# An antibody Fv against a Giardia ankyrin repeat protein

An arginine on a target loop, met by both antibody chains, is the landmark of this site on an ankyrin repeat protein from Giardia intestinalis. Every structure and binding effect described here comes from computation rather than measurement.

Target sequence: MWAAENNHIACVKLLLGKEDRMQANDNTTALMRAAYRGHTECVRLLVEKEDGMQDSNGWTALMFAVYQNNIKCVRLLKEKEKNLKTTCELFRYPPGSTALDIAKRMDYTDIVSILRK

Starting Fv: VH: QVQLVQSGAEVKKPGASVKVSCKASGYTFTNDEVSWVRQAPGQGIEWMGWIFVSDGYTNYAQKVQGRVTMTTDRSTSTAYMDLRSLRSDDTAVYYCARSPLLNRETGELYTGMDVWGQGTTVTVSS VL: DVVMTQSPLSLPVTLGQPASISCRSSQSLDFMGEVTGVNWFQQRPGQSPRRLIYKASNRDSGVPDRFSGSGSGTDFTLKISRVEAEDVGFYYCMQFLPPSDTFGGGTKVEIK

In silico complex, binder last:
Amino acid sequence: MWAAENNHIACVKLLLGKEDRMQANDNTTALMRAAYRGHTECVRLLVEKEDGMQDSNGWTALMFAVYQNNIKCVRLLKEKEKNLKTTCELFRYPPGSTALDIAKRMDYTDIVSILRK
Amino acid sequence: QVQLVQSGAEVKKPGASVKVSCKASGYTFTNDEVSWVRQAPGQGIEWMGWIFVSDGYTNYAQKVQGRVTMTTDRSTSTAYMDLRSLRSDDTAVYYCARSPLLNRETGELYTGMDVWGQGTTVTVSS
Amino acid sequence: DVVMTQSPLSLPVTLGQPASISCRSSQSLDFMGEVTGVNWFQQRPGQSPRRLIYKASNRDSGVPDRFSGSGSGTDFTLKISRVEAEDVGFYYCMQFLPPSDTFGGGTKVEIK
């Protein structure tokens, strides 16, 4: 009950949350923030509208989901974003990194398997 | 137990090079960064750069860019920092430190410089 | 590059009294509403640095509970609730948001 209600509240905040721009990630989308935090139902609602977008470092929602090990979000995002590449360094990942490269460095074997299919 | 053991003290003349080693033990030397910092006598800590062990990707501080090369040898679990064209203001204690991308026990992502070497004194004097 | 400004530079304290060290960054160190990029280190005389606190408030294993960290955005604090003789030395904050790591100038803690 509490987790489901908190997920909906978080989704509303993400949809309204364009007013808080912090650090070098100024171009983050609600989909990216939902993927980073593991809000799977928010990702499901947003993916059709915001897929394929990249932040100021070239990071995608899929990459954020991979970095945070949010496997359910990865499954929702992989088809549309898995070949996109970063353009700047973030979290110690060099430019030109794919979501698969991030998963390999983190040694997330389940995610590696998902992304190779 | 995780350890980083550095090579011994060096005395160099201006214009020479120094190569400091940092041997890792007690963990798998593949999915971590090794960072290098230095501390001049009576001064604070200055970051020099880092190298990611598995692919050799490096990032160097602007002040030493062009004079420093960081490398690793996974067969010996050793990181190296090579500083060229030495000047008297390169006199410092040089430290290596590791930064794992993931703590597998806690699930914590990159937290920075959790284990440090003992330091290597490099003295540059004519 | 992010500039880390530490204060005070020198902090003489009486044994058993609290100590507080401030660190201010030139830009926010929050990421997606989380503090991601500040550590605190202790360097005792003649020793290499030791991490005390990571991600602003998380105490490393084996660090006494008299050490605590707090803060967000641009303002961060290390507190020692009751200073002991073994706490003498230098304390450094560090930011680690990409691409570089930047240290504060250090604070010398000494017993007066």
């Amino acid at each position: 009950m509490w987790a489901a209600e908190n997920n909906h509240i978080a989704c509303v905040k993400l949809l309204l949350g364009k007013e808080d721009r912090m650090q070098a990630n100024d171009n983050t989308t609600a989909l990216m923030r939902a993927a980073y935090r593991g809000h799977t139902e928010c990702v499901r609602l947003l993916v059709e509208k915001e897929d394929g977008m990249q932040d100021s470092n070239g990071w995608t929602a899929l990459m954020f989901a991979v970095y945070q090990n949010n496997i359910k979000c990865v499954r929702l995002l992989k088809e549309k974003e898995k070949n996109l590449k970063t353009t700047c360094e973030l979290f110690r990942y060099p430019p030109g990194s794919t979501a698969l490269d991030i998963a390999k460095r983190m040694d997330y074997t389940d995610i590696v398997s998902i992304l190779r299919k | 137990q995780v350890q980083l053991v550095q090579s011994g003290a060096e005395v160099k003349k201006p214009g020479a090079s120094v190569k400091v080693s940092c041997k890792a033990s007690g963990y798998t030397f593949t999915n971590d960064e090794v960072s290098w910092v230095r501390q001049a006598p009576g001064q604070g800590i200055e970051w020099m750069g880092w190298i990611f062990v598995s692919d050799g990707y490096t990032n160097y501080a602007q002040k030493v860019q062009g004079r420093v090369t960081m490398t690793t040898d996974r067969s010996t679990s050793t990181a190296y920092m090579d500083l060229r064209s030495l000047r008297s203001d390169d006199t410092a204690v040089y430290y290596c430190a590791r930064s794992p991308l993931l703590n597998r026990e806690t699930g914590e992502l990159y937290t920075g410089m959790d284990v440090w070497g003992q330091g290597t004194t490099v003295t540059v004097s004519s | 590059d992010v500039v880390m400004t530490q204060s005070p530079l020198s902090l003489p304290v009486t044994l058993g009294q609290p100590a507080s060290i401030s660190c201010r960054s030139s830009q926010s160190l929050d990421f997606m509403g989380e503090v991601t990029g500040v550590n605190w280190f202790q360097q005792r005389p003649g020793q290499s640095p030791r991490r005390l606190i990571y991600k602003a408030s998380n105490r490393d294993s084996g660090v006494p509970d008299r050490f605590s960290g707090s803060g967000s955005g641009t303002d961060f604090t290390l507190k020692i609730s009751r200073v002991e003789a073994e706490d003498v030395g230098f304390y450094y904050c560090m930011q680690f948001l990409p691409p570089s790591d930047t240290f504060g100038g250090g604070t010398k803690v000494e017993i007066k």

That arginine is R92. Antibody residues carry the label VH or VL, and unlabelled residues belong to the target. Numbering runs sequentially along each chain. Each candidate is built on and compared with the reference, the best design so far.

## The CDR-H2 edge

What does VH D55V do?

Prediction: It is expected to hurt badly. In the reference, VH D55 forms a salt bridge with R105, on a target helix. Valine cannot pair with that charge, and the candidate has no reliable pose from which to read new contacts. The lost charge pair is a likely cause. The starting design remains the reference.

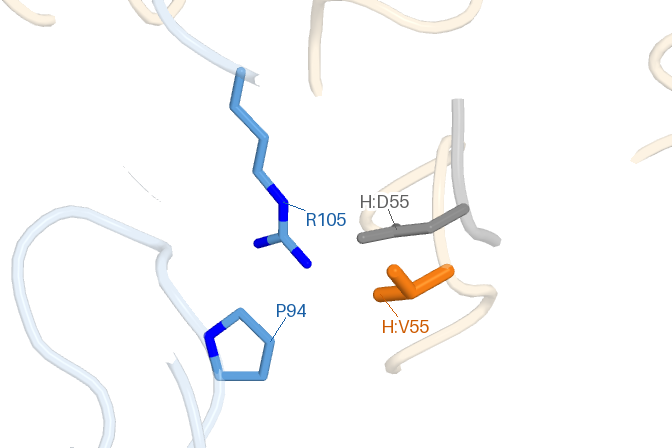
Close-up of VH D55V near target P94 and R105, with the old side chain gray, the new one orange and target residues blue. Throughout, dashed lines are the polar contacts of just the one model drawn; the description keeps to bonds found in a majority of the models.

## The light-chain loops and CDR-H3

How does a candidate with VL D30S, E34Q and P99Y fare?

Prediction: It comes out about level, and the reference stays. In CDR-L1, VL S30 gives up a marginal contact with Q23, while VL Q34 only grazes Y36 and R37 where the glutamate hydrogen-bonded to Y36. In CDR-L3, VL Y99 brushes R92 instead of E89. VL L97 and VL P98 gain packing on F91, and VH W50 loses it on E89, so gains may offset losses.

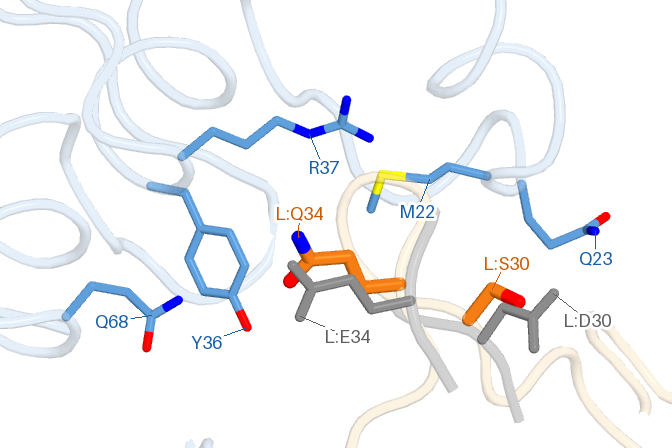
Close-up of VL E34Q and D30S with target Q23, Y36 and R37.

What about VH L109T, in CDR-H3?

Prediction: No real change is expected. Leucine packs against Y67. Threonine keeps that contact, adds a hydrogen bond to Y67 and reaches M106. A new hydrogen bond need not be a net gain, perhaps because the hydroxyl must first shed water. The mutation is not kept.

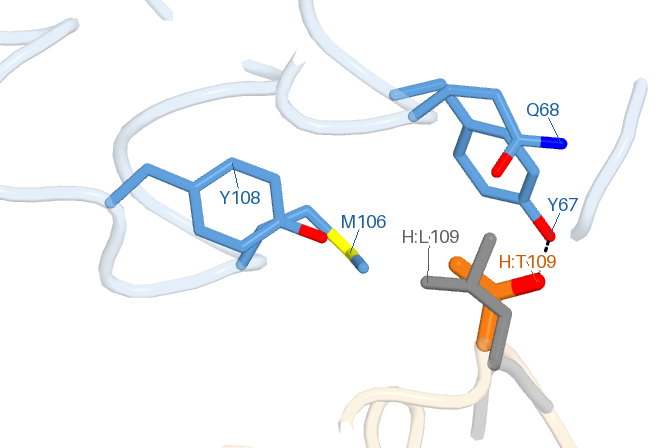
Close-up of VH L109T with target Y67, Q68 and M106.

What follows from pairing VL F31T with VL D101Q?

Prediction: The pair is inferior by the score and is dropped. VL F31 lies against N25 and the aromatic cluster of Y36, F64 and F91, but the smaller threonine reaches only F91. Neutral VL Q101 keeps just a faint contact with R92 in place of a salt bridge. VL F96 gains a backbone hydrogen bond to R92, yet either loss could plausibly outweigh it.

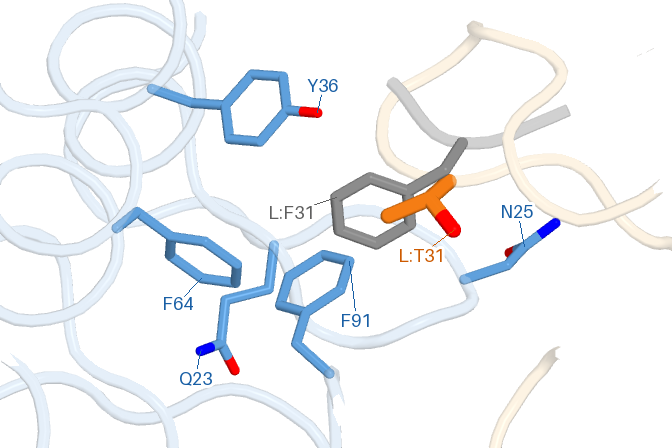
Close-up of VL F31T with target N25, Y36, F64 and F91.

## Around R92 and the neighboring helix

How do VH W50D, VL L29Q and VL D101Y perform together?

Prediction: They are expected to hurt, leaving the reference unchanged. VH W50, in CDR-H2, packs on E89 and R92, whereas aspartate makes a salt bridge with R92. VL Y101 makes the opposite trade, from salt bridge to packing, and VL position 29 has no lasting contact either way.

VH F52 gains contact with R92, but the arginine loses its packing with VH E33 and its hydrogen bond from VH Y110. This suggests that the placement of acids and rings around R92 matters, though no single mutation can be blamed.

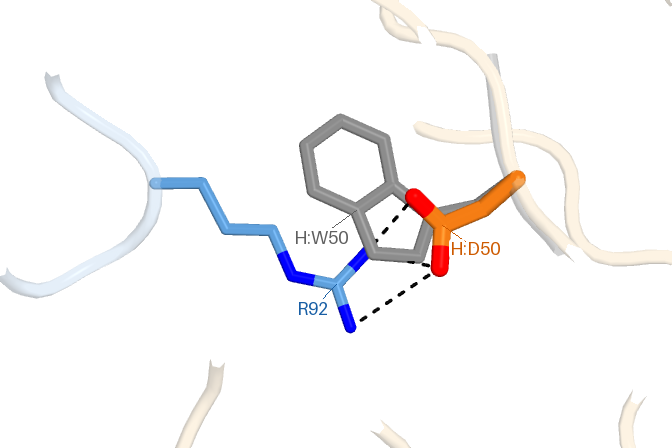
Close-up of VH W50D with target R92, the old binder laid onto the new pose.

What happens with VH Y57R, VH L101E and VL T36S?

Prediction: By the score, this candidate is far inferior, and it is discarded. In the reference, VH Y57 rests on P94, VH L101 packs against R92, R105 and M106, and VL T36 just grazes Y36. No dependable pose emerges afterward. Two packing residues become charged, which may be costly even for a glutamate near arginines, since their stems and the methionine offer nonpolar surface.

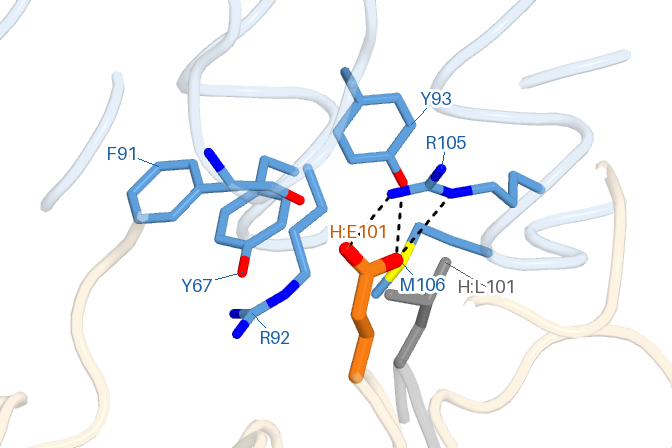
Close-up of VH L101E with target R92, R105 and M106.

And VH Y57L combined with VL D30A?

Prediction: These mutations are expected to hurt severely, and neither is kept. The model cannot place the antibody with confidence. The candidate gives up the tyrosine ring on P94 and the aspartate that barely reaches Q23. Because VL position 30 tolerates serine in an earlier combination, VH Y57L is the likelier cause. Aromatic rings stack well on proline, but this mutation is never tested alone.

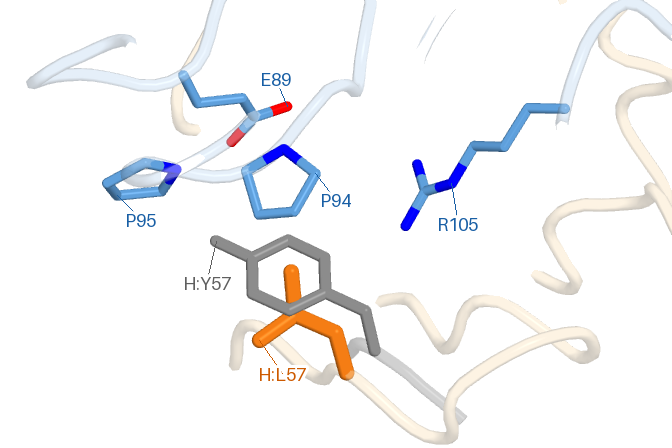
Close-up of VH Y57L with target E89, P94 and R105.

What is the effect of VH L102F, in CDR-H3?

Prediction: Phenylalanine is inferior by the score, so leucine stays. Leucine touches both M106 and Y108, while the larger ring touches only M106. Both side chains are hydrophobic, so the difference probably lies in shape.

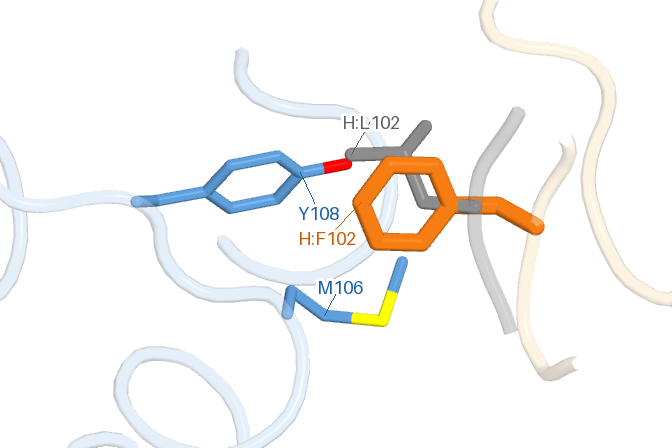
Close-up of VH L102F with target M106 and Y108.

## The heavy-chain loops

Where do VH F52I, L109P and Y110N lead?

Prediction: Together they are expected to help, and this candidate becomes the reference. VH I52 packs on both R92 and R105, where phenylalanine meets only R105. VH P109 keeps Y67 and adds M106. VH N110 barely reaches R92, giving up the tyrosine's packing and hydrogen bond.

Meanwhile, VH Y57 gains packing on E89 and R92, and VH N59 loses its hydrogen bond to E89. Repacking around R92 may explain the gain, and proline may steady CDR-H3, but the credit belongs to the set.

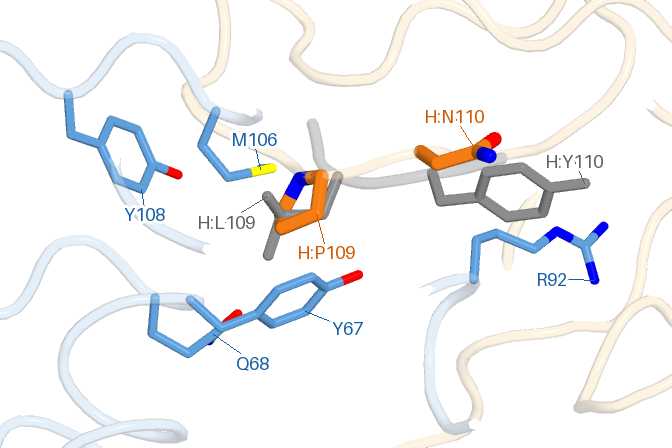
Close-up of VH L109P and Y110N with target Y67, R92 and M106.

Does VH N59S, in CDR-H2, make a difference?

Prediction: The score is essentially unchanged, and asparagine is retained. By now it only skims E89, so little is lost when serine makes no lasting contact. Elsewhere, VH L101 gains packing on M106 and VL F31 loses it on L90.

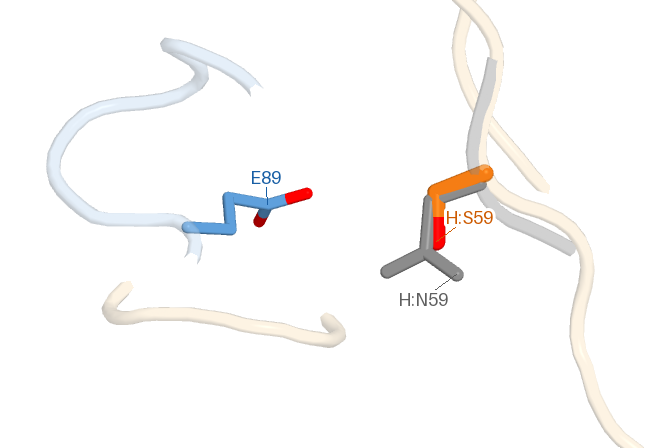
Close-up of VH N59S with target E89.

## CDR-L3 and CDR-H2

What comes of VH T58K with VL F96N?

Prediction: The candidate is superior by the score, and both mutations carry forward. VH position 58 has no stable target contact before or after. VL F96 makes a backbone hydrogen bond to R92 in the reference, while asparagine only brushes it. VH L101 gains packing on M106, but it also does so with the neutral VH N59S. The contacts do not explain this result.

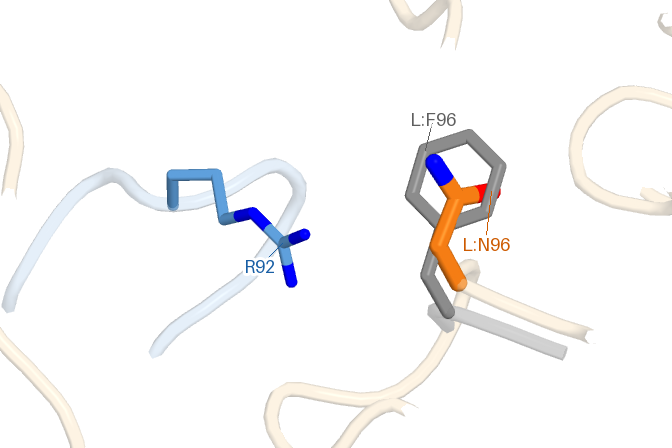
Close-up of VL F96N with target R92.

How does VL P98E compare?

Prediction: It is expected to help and joins the reference. Proline and glutamate both hydrogen-bond to R92 through the backbone, so the contacts reveal no cause. A freer loop or added negative charge in the region of the arginine might contribute, though no new salt bridge appears.

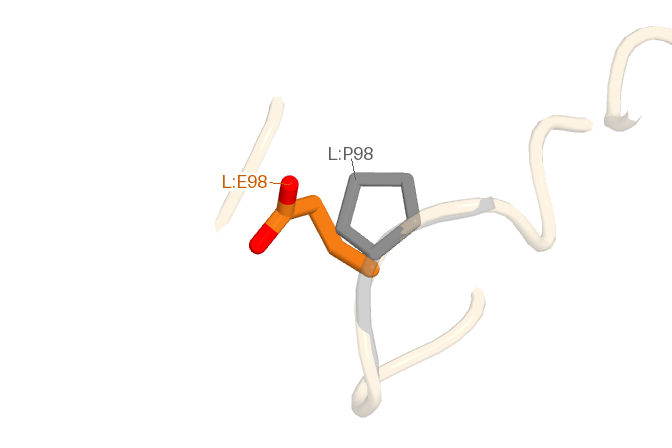
Close-up of VL P98E, with no target residue near enough to be drawn.

What if that side chain is shortened by VL E98D?

Prediction: It is expected neither to help nor to hurt, and glutamate stays. The backbone hydrogen bond to R92 persists, and VH P109 picks up contact with M106. Both acids share a charge and lack proline's ring, so either earlier explanation still fits.

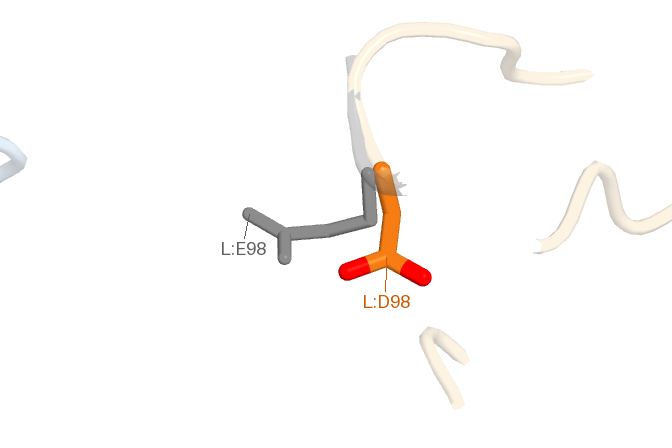
Close-up of VL E98D, with no target residue near enough to be drawn.

What does VH D55F do?

Prediction: This mutation is expected to hurt and is not adopted. Phenylalanine packs on P94 and R105 but gives up the salt bridge with R105. Since valine also fares poorly here, in the starting design, the charge pair appears to be worth more than nonpolar contact.

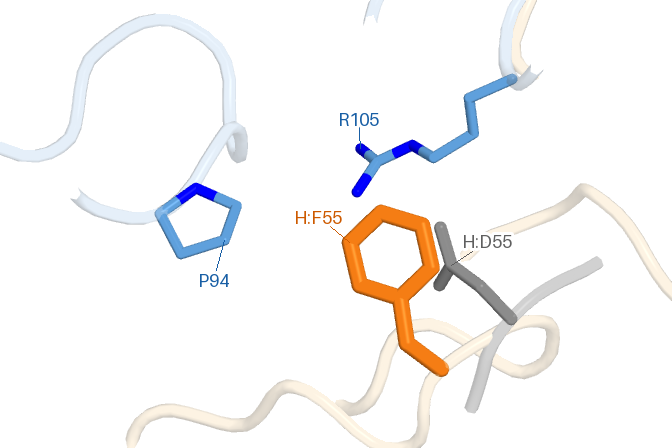
Close-up of VH D55F with target P94 and R105.

## The whole interface

The best design carries VH F52I, T58K, L109P and Y110N, with VL F96N and P98E. It is far superior to the start by the score, and its interface is predicted with confidence.

Final Fv: VH: QVQLVQSGAEVKKPGASVKVSCKASGYTFTNDEVSWVRQAPGQGIEWMGWIIVSDGYKNYAQKVQGRVTMTTDRSTSTAYMDLRSLRSDDTAVYYCARSPLLNRETGEPNTGMDVWGQGTTVTVSS VL: DVVMTQSPLSLPVTLGQPASISCRSSQSLDFMGEVTGVNWFQQRPGQSPRRLIYKASNRDSGVPDRFSGSGSGTDFTLKISRVEAEDVGFYYCMQNLEPSDTFGGGTKVEIK

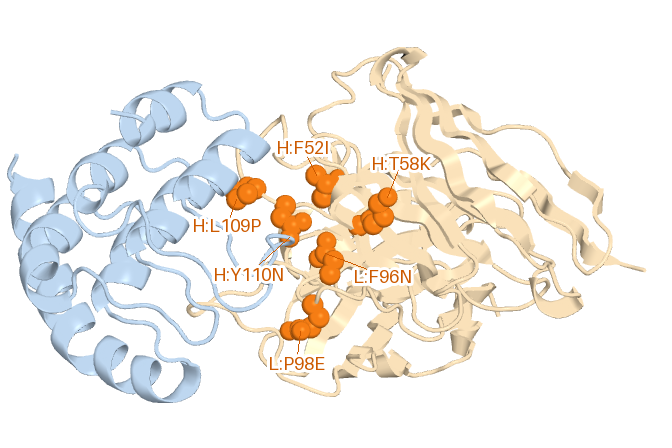
The whole final complex, with the target pale blue, the binder pale orange and side chains that differ from the start as orange spheres.

The predictions favor surrounding R92 with both charge and packing. VH E33 and VL D101 supply salt bridges, VH W50, I52 and Y57 pack against it, and the backbone of VL E98 and P99 supplies hydrogen bonds. Either acid suits VL position 98. R105 favors an aspartate at VH position 55, while VH Y57 also covers P94 and hydrogen-bonds to E89.

On the helical surfaces, the modelled interface relies on well-fitted nonpolar side chains. VH L101 and L102 cover M106, and VH P109 meets Y67 at a position that also accepts leucine or threonine. VL F31 lies in the aromatic cluster, beside VL M32, which packs on T28, M32, R33, Y36 and F64.

The predictions argue against valine or phenylalanine at VH position 55 and phenylalanine at VH position 102. With less certainty, because these mutations come in groups, they also discourage replacing VH W50, VH Y57 or VL F31, putting an acid at VH position 101, or removing the charge of VL D101.